Researcher: A phenylalanine on one of the target's helices offers its ring to the binder, with small nonpolar residues and several histidines and arginines making up much of the surrounding site. The target is a tetratricopeptide repeat protein from Streptomyces.

Its sequence is: MRGRRPRRGPRERAGNAPHSGGRPQRTDLRLNAQGRHPEAEALAREALAAHRELDRFTVVLRLGLARSLNGQSRHEEALAEAERTDELHRGLPEEQRGPETGAIQLATATALLGLDRSTEARTHAETAHAACRAAFGPAHHRTSEARELLDRMQGA

The starting design, a 67-residue minibinder, is: MDLFDELVDLFEDMEEDNVEVDEADRNYIYELLKKLVKSLSANKAKFHAKAFLEIFFAELKESKEKK

Computed backbone of the complex, before any changes:
């Protein structure tokens, strides 16, 4: 039998004669240039509005929100969401917690550095690096991200 | 097809439409999907898997494009 992976292919085409090559709207080219961060924010907010429980899955969604806010340089908001995420994560029964500690600490450190709170950011970035390395390995992109953040703060 | 297989199919379809994930992310996603199946009703598990995967791929694509 043919082992070809059927492409759901028409779905991609059907969904997305994108604006690629299309005329950009001039009303807000800055929002379009920000790309995926506002999209990720909107998806996270919609999912959180539909998810009433305060469980591990809330942690996952709030973490996505915090990261998207950091990507938009909205660091005060990102810090608030990362702190809420950390409180929820630490409050879960241990058997319900996933490996999100490193990503939460990374979002916290990123927000703090954006707010010029470098000493606090360093502590969180060190924790993030160790946790991401333990959870995903030394070559994983989050581990590298944490290392890069530490390097930015190494300024002697 | 059981629920876990349905969620894996959703993930793999989205991966084909977006970007390939590395092995550590694949393992993370599989473990999260298993937890959804064990913890939630079928409808809730499908909702959360879809929401998570959409957010995950939006952020992963953004990360790769920025670097």
């Amino acid at each position: 039998m043919r082992g070809r992976r059927p492409r759901r292919g028409p779905r991609e085409r059907a969904g997305n004669a994108p604006h690629s090559g299309g005329r950009p709207q001039r009303t807000d080219l800055r929002l379009n240039a920000q790309g995926r961060h506002p999209e990720a924010e909107a998806l996270a907010r919609e999912a959180l509005a539909a998810h009433r429980e305060l469980d591990r899955f809330t942690v996952v969604l709030r973490l996505g929100l915090a990261r998207s806010l950091n990507g938009q340089s909205r660091h005060e908001e990102a810090l608030a969401e990362a702190e809420r995420t950390d409180e929820l994560h630490r409050g879960l029964p241990e058997e319900q917690r996933g490996p999100e500690t490193g990503a939460i600490q990374l979002a916290t450190a990123t927000a703090l550095l954006g707010l010029d709170r470098s000493t606090e950011a360093r502590t969180h970035a060190e924790t993030a690096h160790a946790a991401c390395r333990a959870a995903f390995g030394p070559a994983h992109h989050r581990t590298s991200e944490a290392r890069e953040l530490l390097d930015r703060m190494q300024g002697a | 097809m059981d629920l876990f297989d349905e969620l894996v199919d959703l993930f793999e379809d989205m991966e084909e439409d977006n970007v390939e994930v590395d092995e550590a992310d694949r393992n993370y996603i599989y473990e999260l999907l298993k937890k959804l199946v064990k913890s939630l009703s079928a409808n809730k598990a499908k909702f959360h898997a879809k929401a998570f995967l959409e957010i995950f791929f939006a952020e992963l694509k953004e990360s790769k494009e920025k670097k």

How do they meet?

Modeller: Binder helix 2 runs from target F57 to F136 and H140, while helix 3 follows the target from R36 to H51. Every structure and effect on binding here is computed, not measured. Each mutant is built on the best design so far, the incumbent, and compared with it.

Researcher: What does L40→Y/I55→L do in the binder?

Modeller: Predicted binding is improved, and both replacements are kept. In the binder's loop, Y40 retains leucine's contact with target F57, reaches H51 and hydrogen-bonds to D55. On helix 3, L55 still meets target L43 and A44 and adds A40 and G64. The pose shifts, and binder E59 gains a salt bridge to target R142. Either replacement could be responsible.

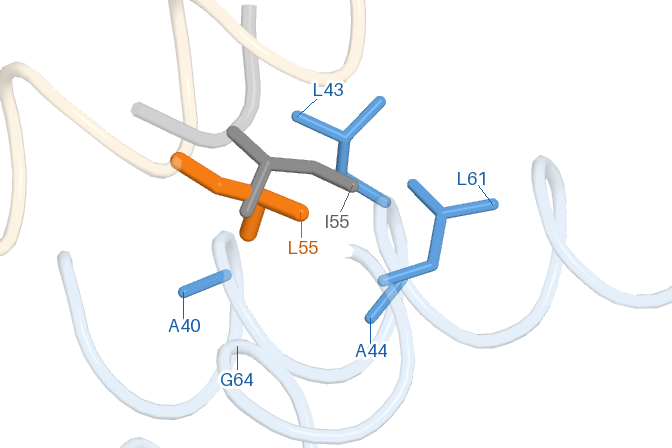
I55→L beside target A40, L43, A44 and G64, with the old side chain gray, the new one orange and target residues blue. Dashes in these pictures mark polar contacts in a single prediction; the text goes by what most predictions agree on, which may be fewer bonds.

Researcher: How about A24→L/H48→T?

Modeller: That mutant ranks worse. Leucine on helix 2 touches target F136, as alanine does. On helix 3, threonine gives up histidine's hydrogen bond to target H51 and only grazes that residue. It may be too short, though the pair cannot show which replacement costs more.

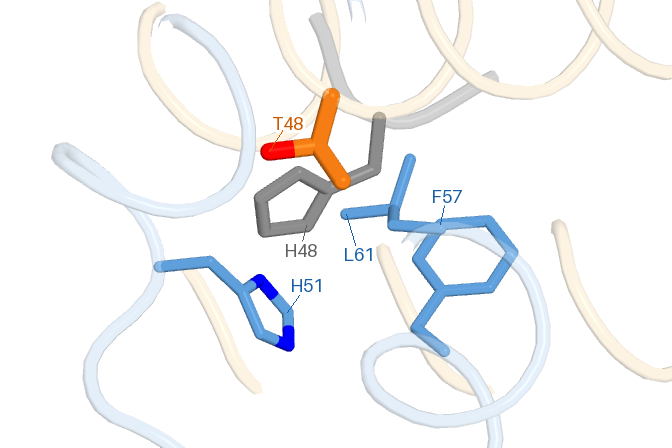
H48→T with target H51, F57 and L61.

Researcher: And A58→I alone?

Modeller: Predicted binding is stronger, so I58 joins the incumbent. Alanine at this helix 3 position has no lasting contact, whereas isoleucine rests against target R36, E39 and A40. The larger side chain probably fills vacant space, since even charged residues offer nonpolar stems. As the pose adjusts, binder E62 also gains a hydrogen bond to the backbone of target R36.

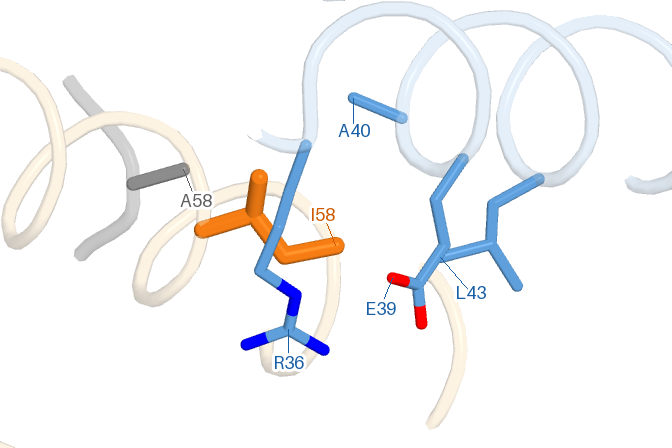
A58→I beside target R36, E39 and A40.

Researcher: What happens with Y28→W/E54→N?

Modeller: The predicted effect is strongly negative. On helix 2, tryptophan keeps tyrosine's contacts with target P99 and F136 and a hydrogen bond to E100, but no longer lies against E100. Asparagine, like the glutamate it replaces, touches target L43. These modest differences do not explain so large a drop.

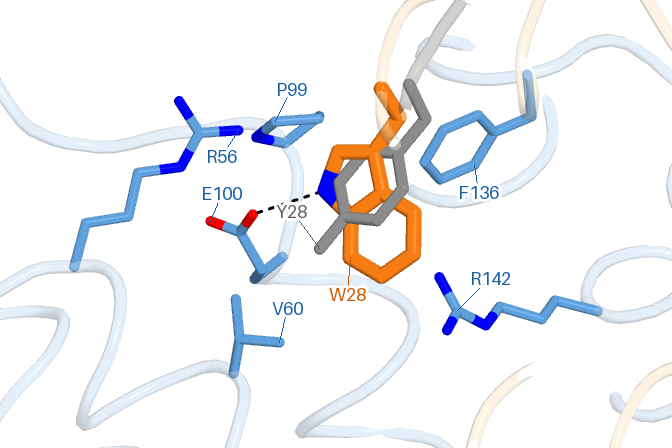
Y28→W among target P99, E100 and F136.

Researcher: What does A24→L do by itself?

Modeller: It ranks far worse. Either side chain touches target F136, and the only loss is elsewhere, between binder L55 and target L43. My inference is that position 24 has little room for bulk, although the contacts do not show this directly. Leucine may therefore have contributed to the earlier A24→L/H48→T result too.

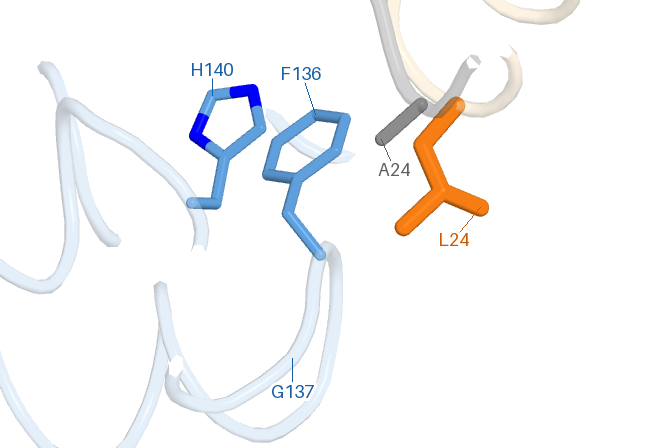
A24→L near target F136, G137 and H140.

Researcher: What about reversing a charge with E20→R?

Modeller: Predicted binding is essentially unchanged, and the incumbent stays. The pose moves, but neither side chain at this loop position holds on to the target, which probably explains why its charge matters little.

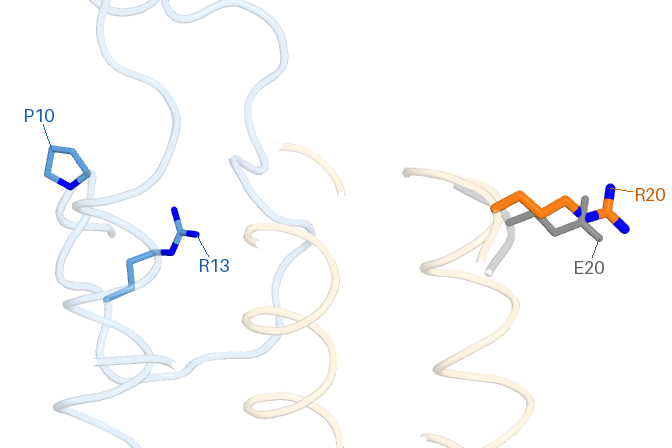
E20→R with target P10 and R13.

Researcher: And removing one with E16→Q?

Modeller: It ranks about the same and is not kept. Glutamate on helix 1 touches target R13, with a hydrogen bond involving backbone, while glutamine has no persistent partner. That link appears to contribute little.

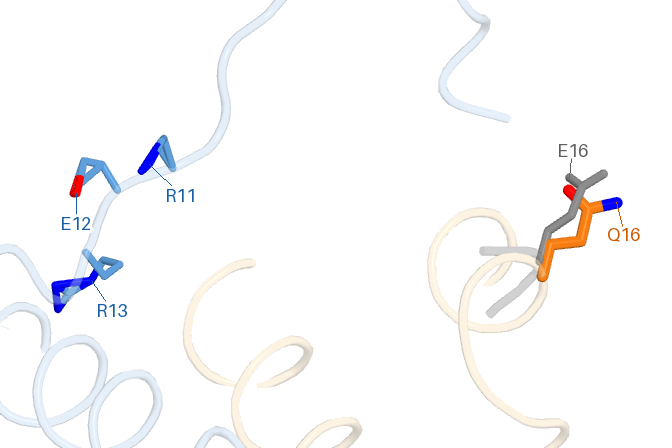
E16→Q with target R11, E12 and R13.

Researcher: How does K35→F/H48→K fare?

Modeller: The predicted effect is positive, and both are carried forward. Lysine at 35 only brushes target R56, but phenylalanine lies against D55, R56 and Q96, and an aromatic face is a good partner for arginine. At 48, lysine preserves histidine's hydrogen bond to target H51 and its contacts with H51 and F57. The added surface suggests a role for binder F35, but no mutant isolates it.

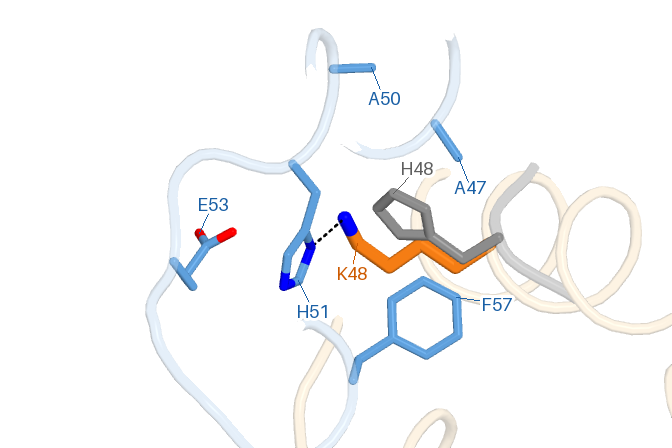
H48→K beside target H51, E53 and F57.

Researcher: What comes of A51→I?

Modeller: There is no appreciable predicted effect, so alanine stays. On helix 3 it scarcely reaches target A47, while isoleucine meets target F57. However, binder D25 loses its hydrogen bond to target H141, and binder Y40 loses contact with target E53. Gains and losses may cancel.

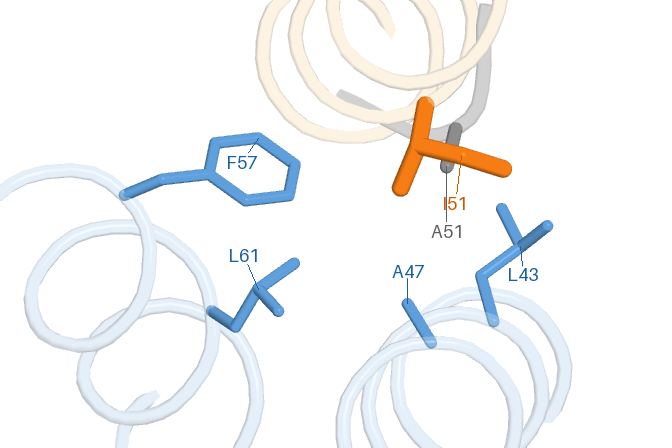
A51→I among target L43, A47, F57 and L61.

Researcher: And E31→V/S63→K?

Modeller: Predicted binding is reduced. Valine removes the salt bridge from helix 2 to target R56. Where serine makes only glancing contact, K63 leans on target H141 and pairs with E145, but it also approaches the positive R142. Repulsion or the lost bridge might outweigh the new pairing, and this mutant cannot separate them.

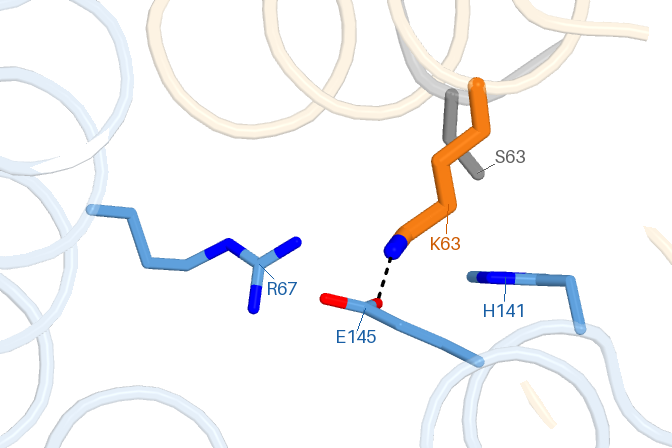
S63→K with target R67, H141 and E145.

Researcher: What about the combination D13→K/A51→I?

Modeller: It ranks level with the incumbent, and neither replacement is adopted. Position 13 on helix 1 has no regular partner with either charge. Isoleucine again reaches target F57, while binder F52 loses its own contact with that ring, so the extra bulk may simply trade one contact for another.

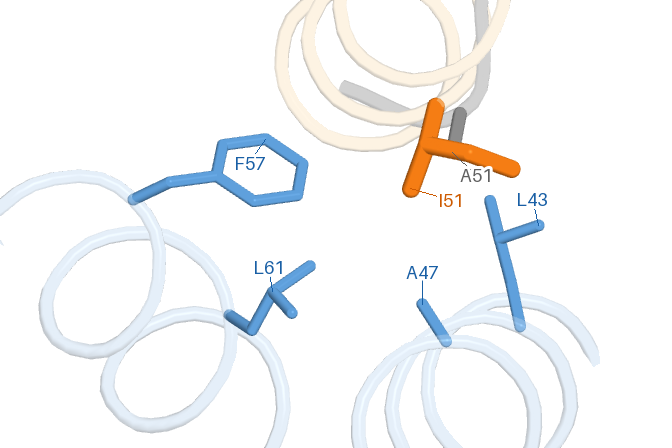
A51→I with target A47, F57 and L61.

Researcher: What does E31→Y/I58→A give?

Modeller: Predicted binding is much weaker. Tyrosine lies against target R56 but cannot form glutamate's salt bridge. Alanine abandons isoleucine's contacts with target R36, E39 and A40, and in the shifted pose binder E62 lets go of target G35, R36 and H37. Since A58→I alone helps, reversing it probably accounts for part of the loss.

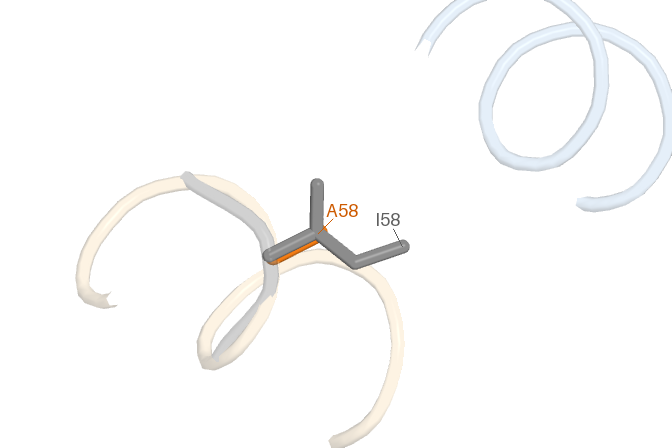
I58→A, with the old binder laid onto the new pose and no target residue near enough to draw.

Researcher: How about A24→M/Y28→F?

Modeller: This one ranks worse. Methionine still touches target F136. Phenylalanine, lacking tyrosine's hydroxyl, loses the hydrogen bond to target E100 along with the packing against E100 and F136, leaving P99. Both the missing hydroxyl and the bulk at binder position 24 are plausible causes.

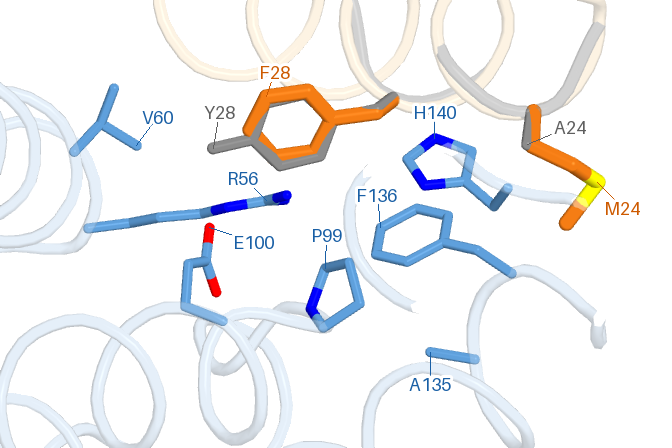
Y28→F and A24→M near target P99, E100 and F136, with the old binder laid onto the new pose.

Researcher: And E31→S?

Modeller: Predicted binding is about unchanged, so glutamate remains. Serine exchanges the salt bridge with target R56 for a hydrogen bond. The charge thus seems dispensable, at least when a polar contact survives. That casts suspicion on the replacements accompanying E31→V and E31→Y, though neither valine nor tyrosine makes this hydrogen bond.

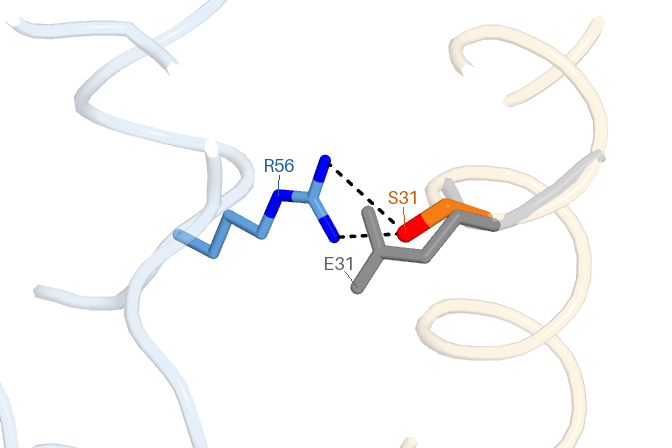
E31→S beside target R56, with the old binder laid onto the new pose.

Researcher: What follows from D22→S/I58→Y?

Modeller: The predicted effect is neutral, and the incumbent stands. Loop position 22 only skims target H140 either way. Tyrosine keeps isoleucine's contacts with target R36 and A40, trades E39 for H37, R67 and S68, and hydrogen-bonds to H37. The pose shifts, and binder D25 loses its bond to target H141. Position 58 apparently accepts another large side chain, but a wider reach need not rank better.

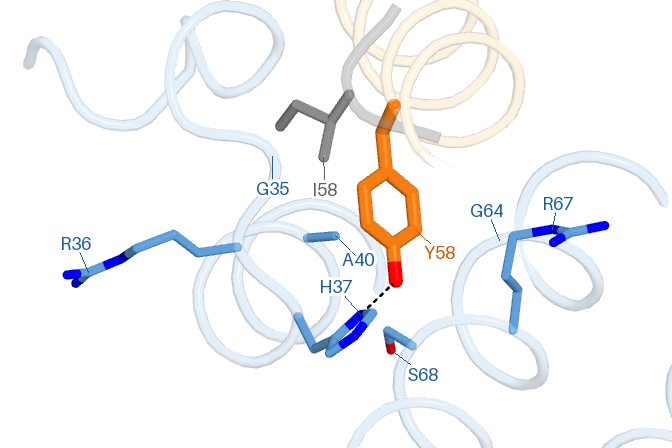
I58→Y among target R36, H37, A40, R67 and S68.

Researcher: What happens with D25→E/Y40→E?

Modeller: Predicted binding is weaker. The longer acid at 25 keeps the hydrogen bond to target H140 but loses the one to H141. At 40, glutamate hydrogen-bonds to target H51, yet gives up tyrosine's bond to target D55 and brings a negative charge near E53. The H141 bond also disappears in neutral mutants, so I suspect position 40 more, without proof.

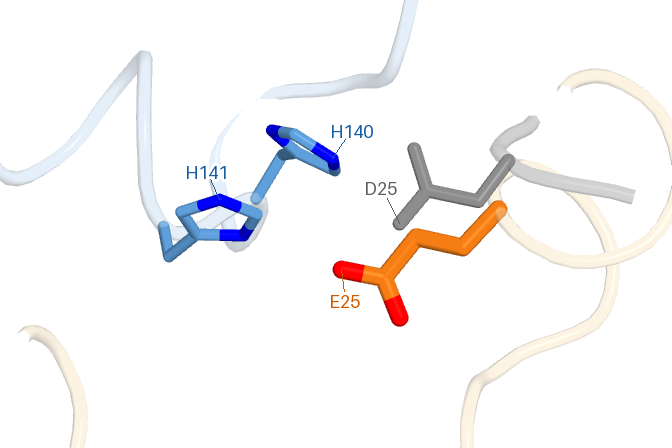
D25→E beside target H140 and H141.

Researcher: And L36→D/Y40→R?

Modeller: Predicted binding is greatly reduced. Aspartate loses leucine's contact with target F57, and arginine keeps none of tyrosine's contacts with target H51, E53 and D55, despite its complementary charge. The pose shifts, and even binder A24 parts from target F136. A carboxylate is a poor cover for a nonpolar ring, which may unsettle helix 2, but either replacement could contribute.

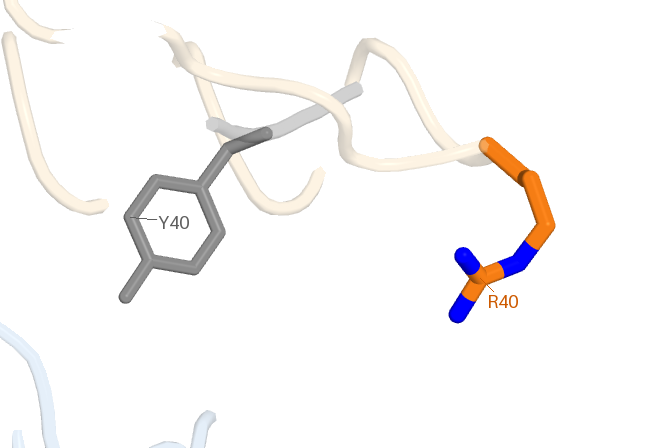
Y40→R, with the old binder laid onto the new pose and no target residue near enough to draw.

Researcher: Which design ranks best overall?

Modeller: The one carrying K35→F/L40→Y/H48→K/I55→L/A58→I. It ranks far better than the start, and its interface is predicted with confidence.

Its sequence is: MDLFDELVDLFEDMEEDNVEVDEADRNYIYELLKFLVKSYSANKAKFKAKAFLELFFIELKESKEKK

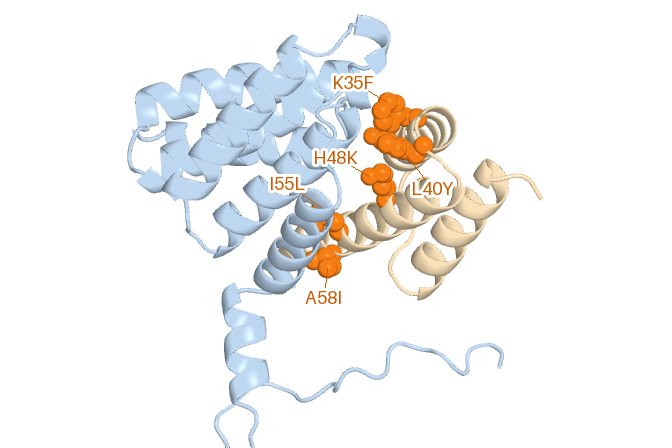
The final complex, with the target pale blue, the binder pale orange and side chains that differ from the start as orange spheres.

Researcher: What does this target want from a binder?

Modeller: The predictions favor a nonpolar centre, with binder L32, L36 and F52 covering the patch formed by target F57 and V60, and binder L55 against target A40 and G64. They also favor a large side chain at binder 58 beside target R36 and A40. Isoleucine there is the only gain shown in isolation, and tyrosine appears tolerated.

Around that centre, the evidence comes mostly from paired replacements. It favors an aromatic ring at binder 35 against target R56, tyrosine at 40 bonding to target D55, and a side chain at 48 able to hydrogen-bond to target H51. At the other end of helix 2, the preferred arrangement is a small alanine at 24 beside target F136, aspartate at 25 facing target H140 and H141, and tyrosine at 28 bonding to target E100.

The replacements tried at binder 13, 16, 20, 22 and 51 make little predicted difference, and serine suffices at 31. The predictions argue against bulk at 24 and alanine at 58 and, less certainly, against other aromatics at 28, charge at 36 or 40, and a lysine at 63 close to target R142.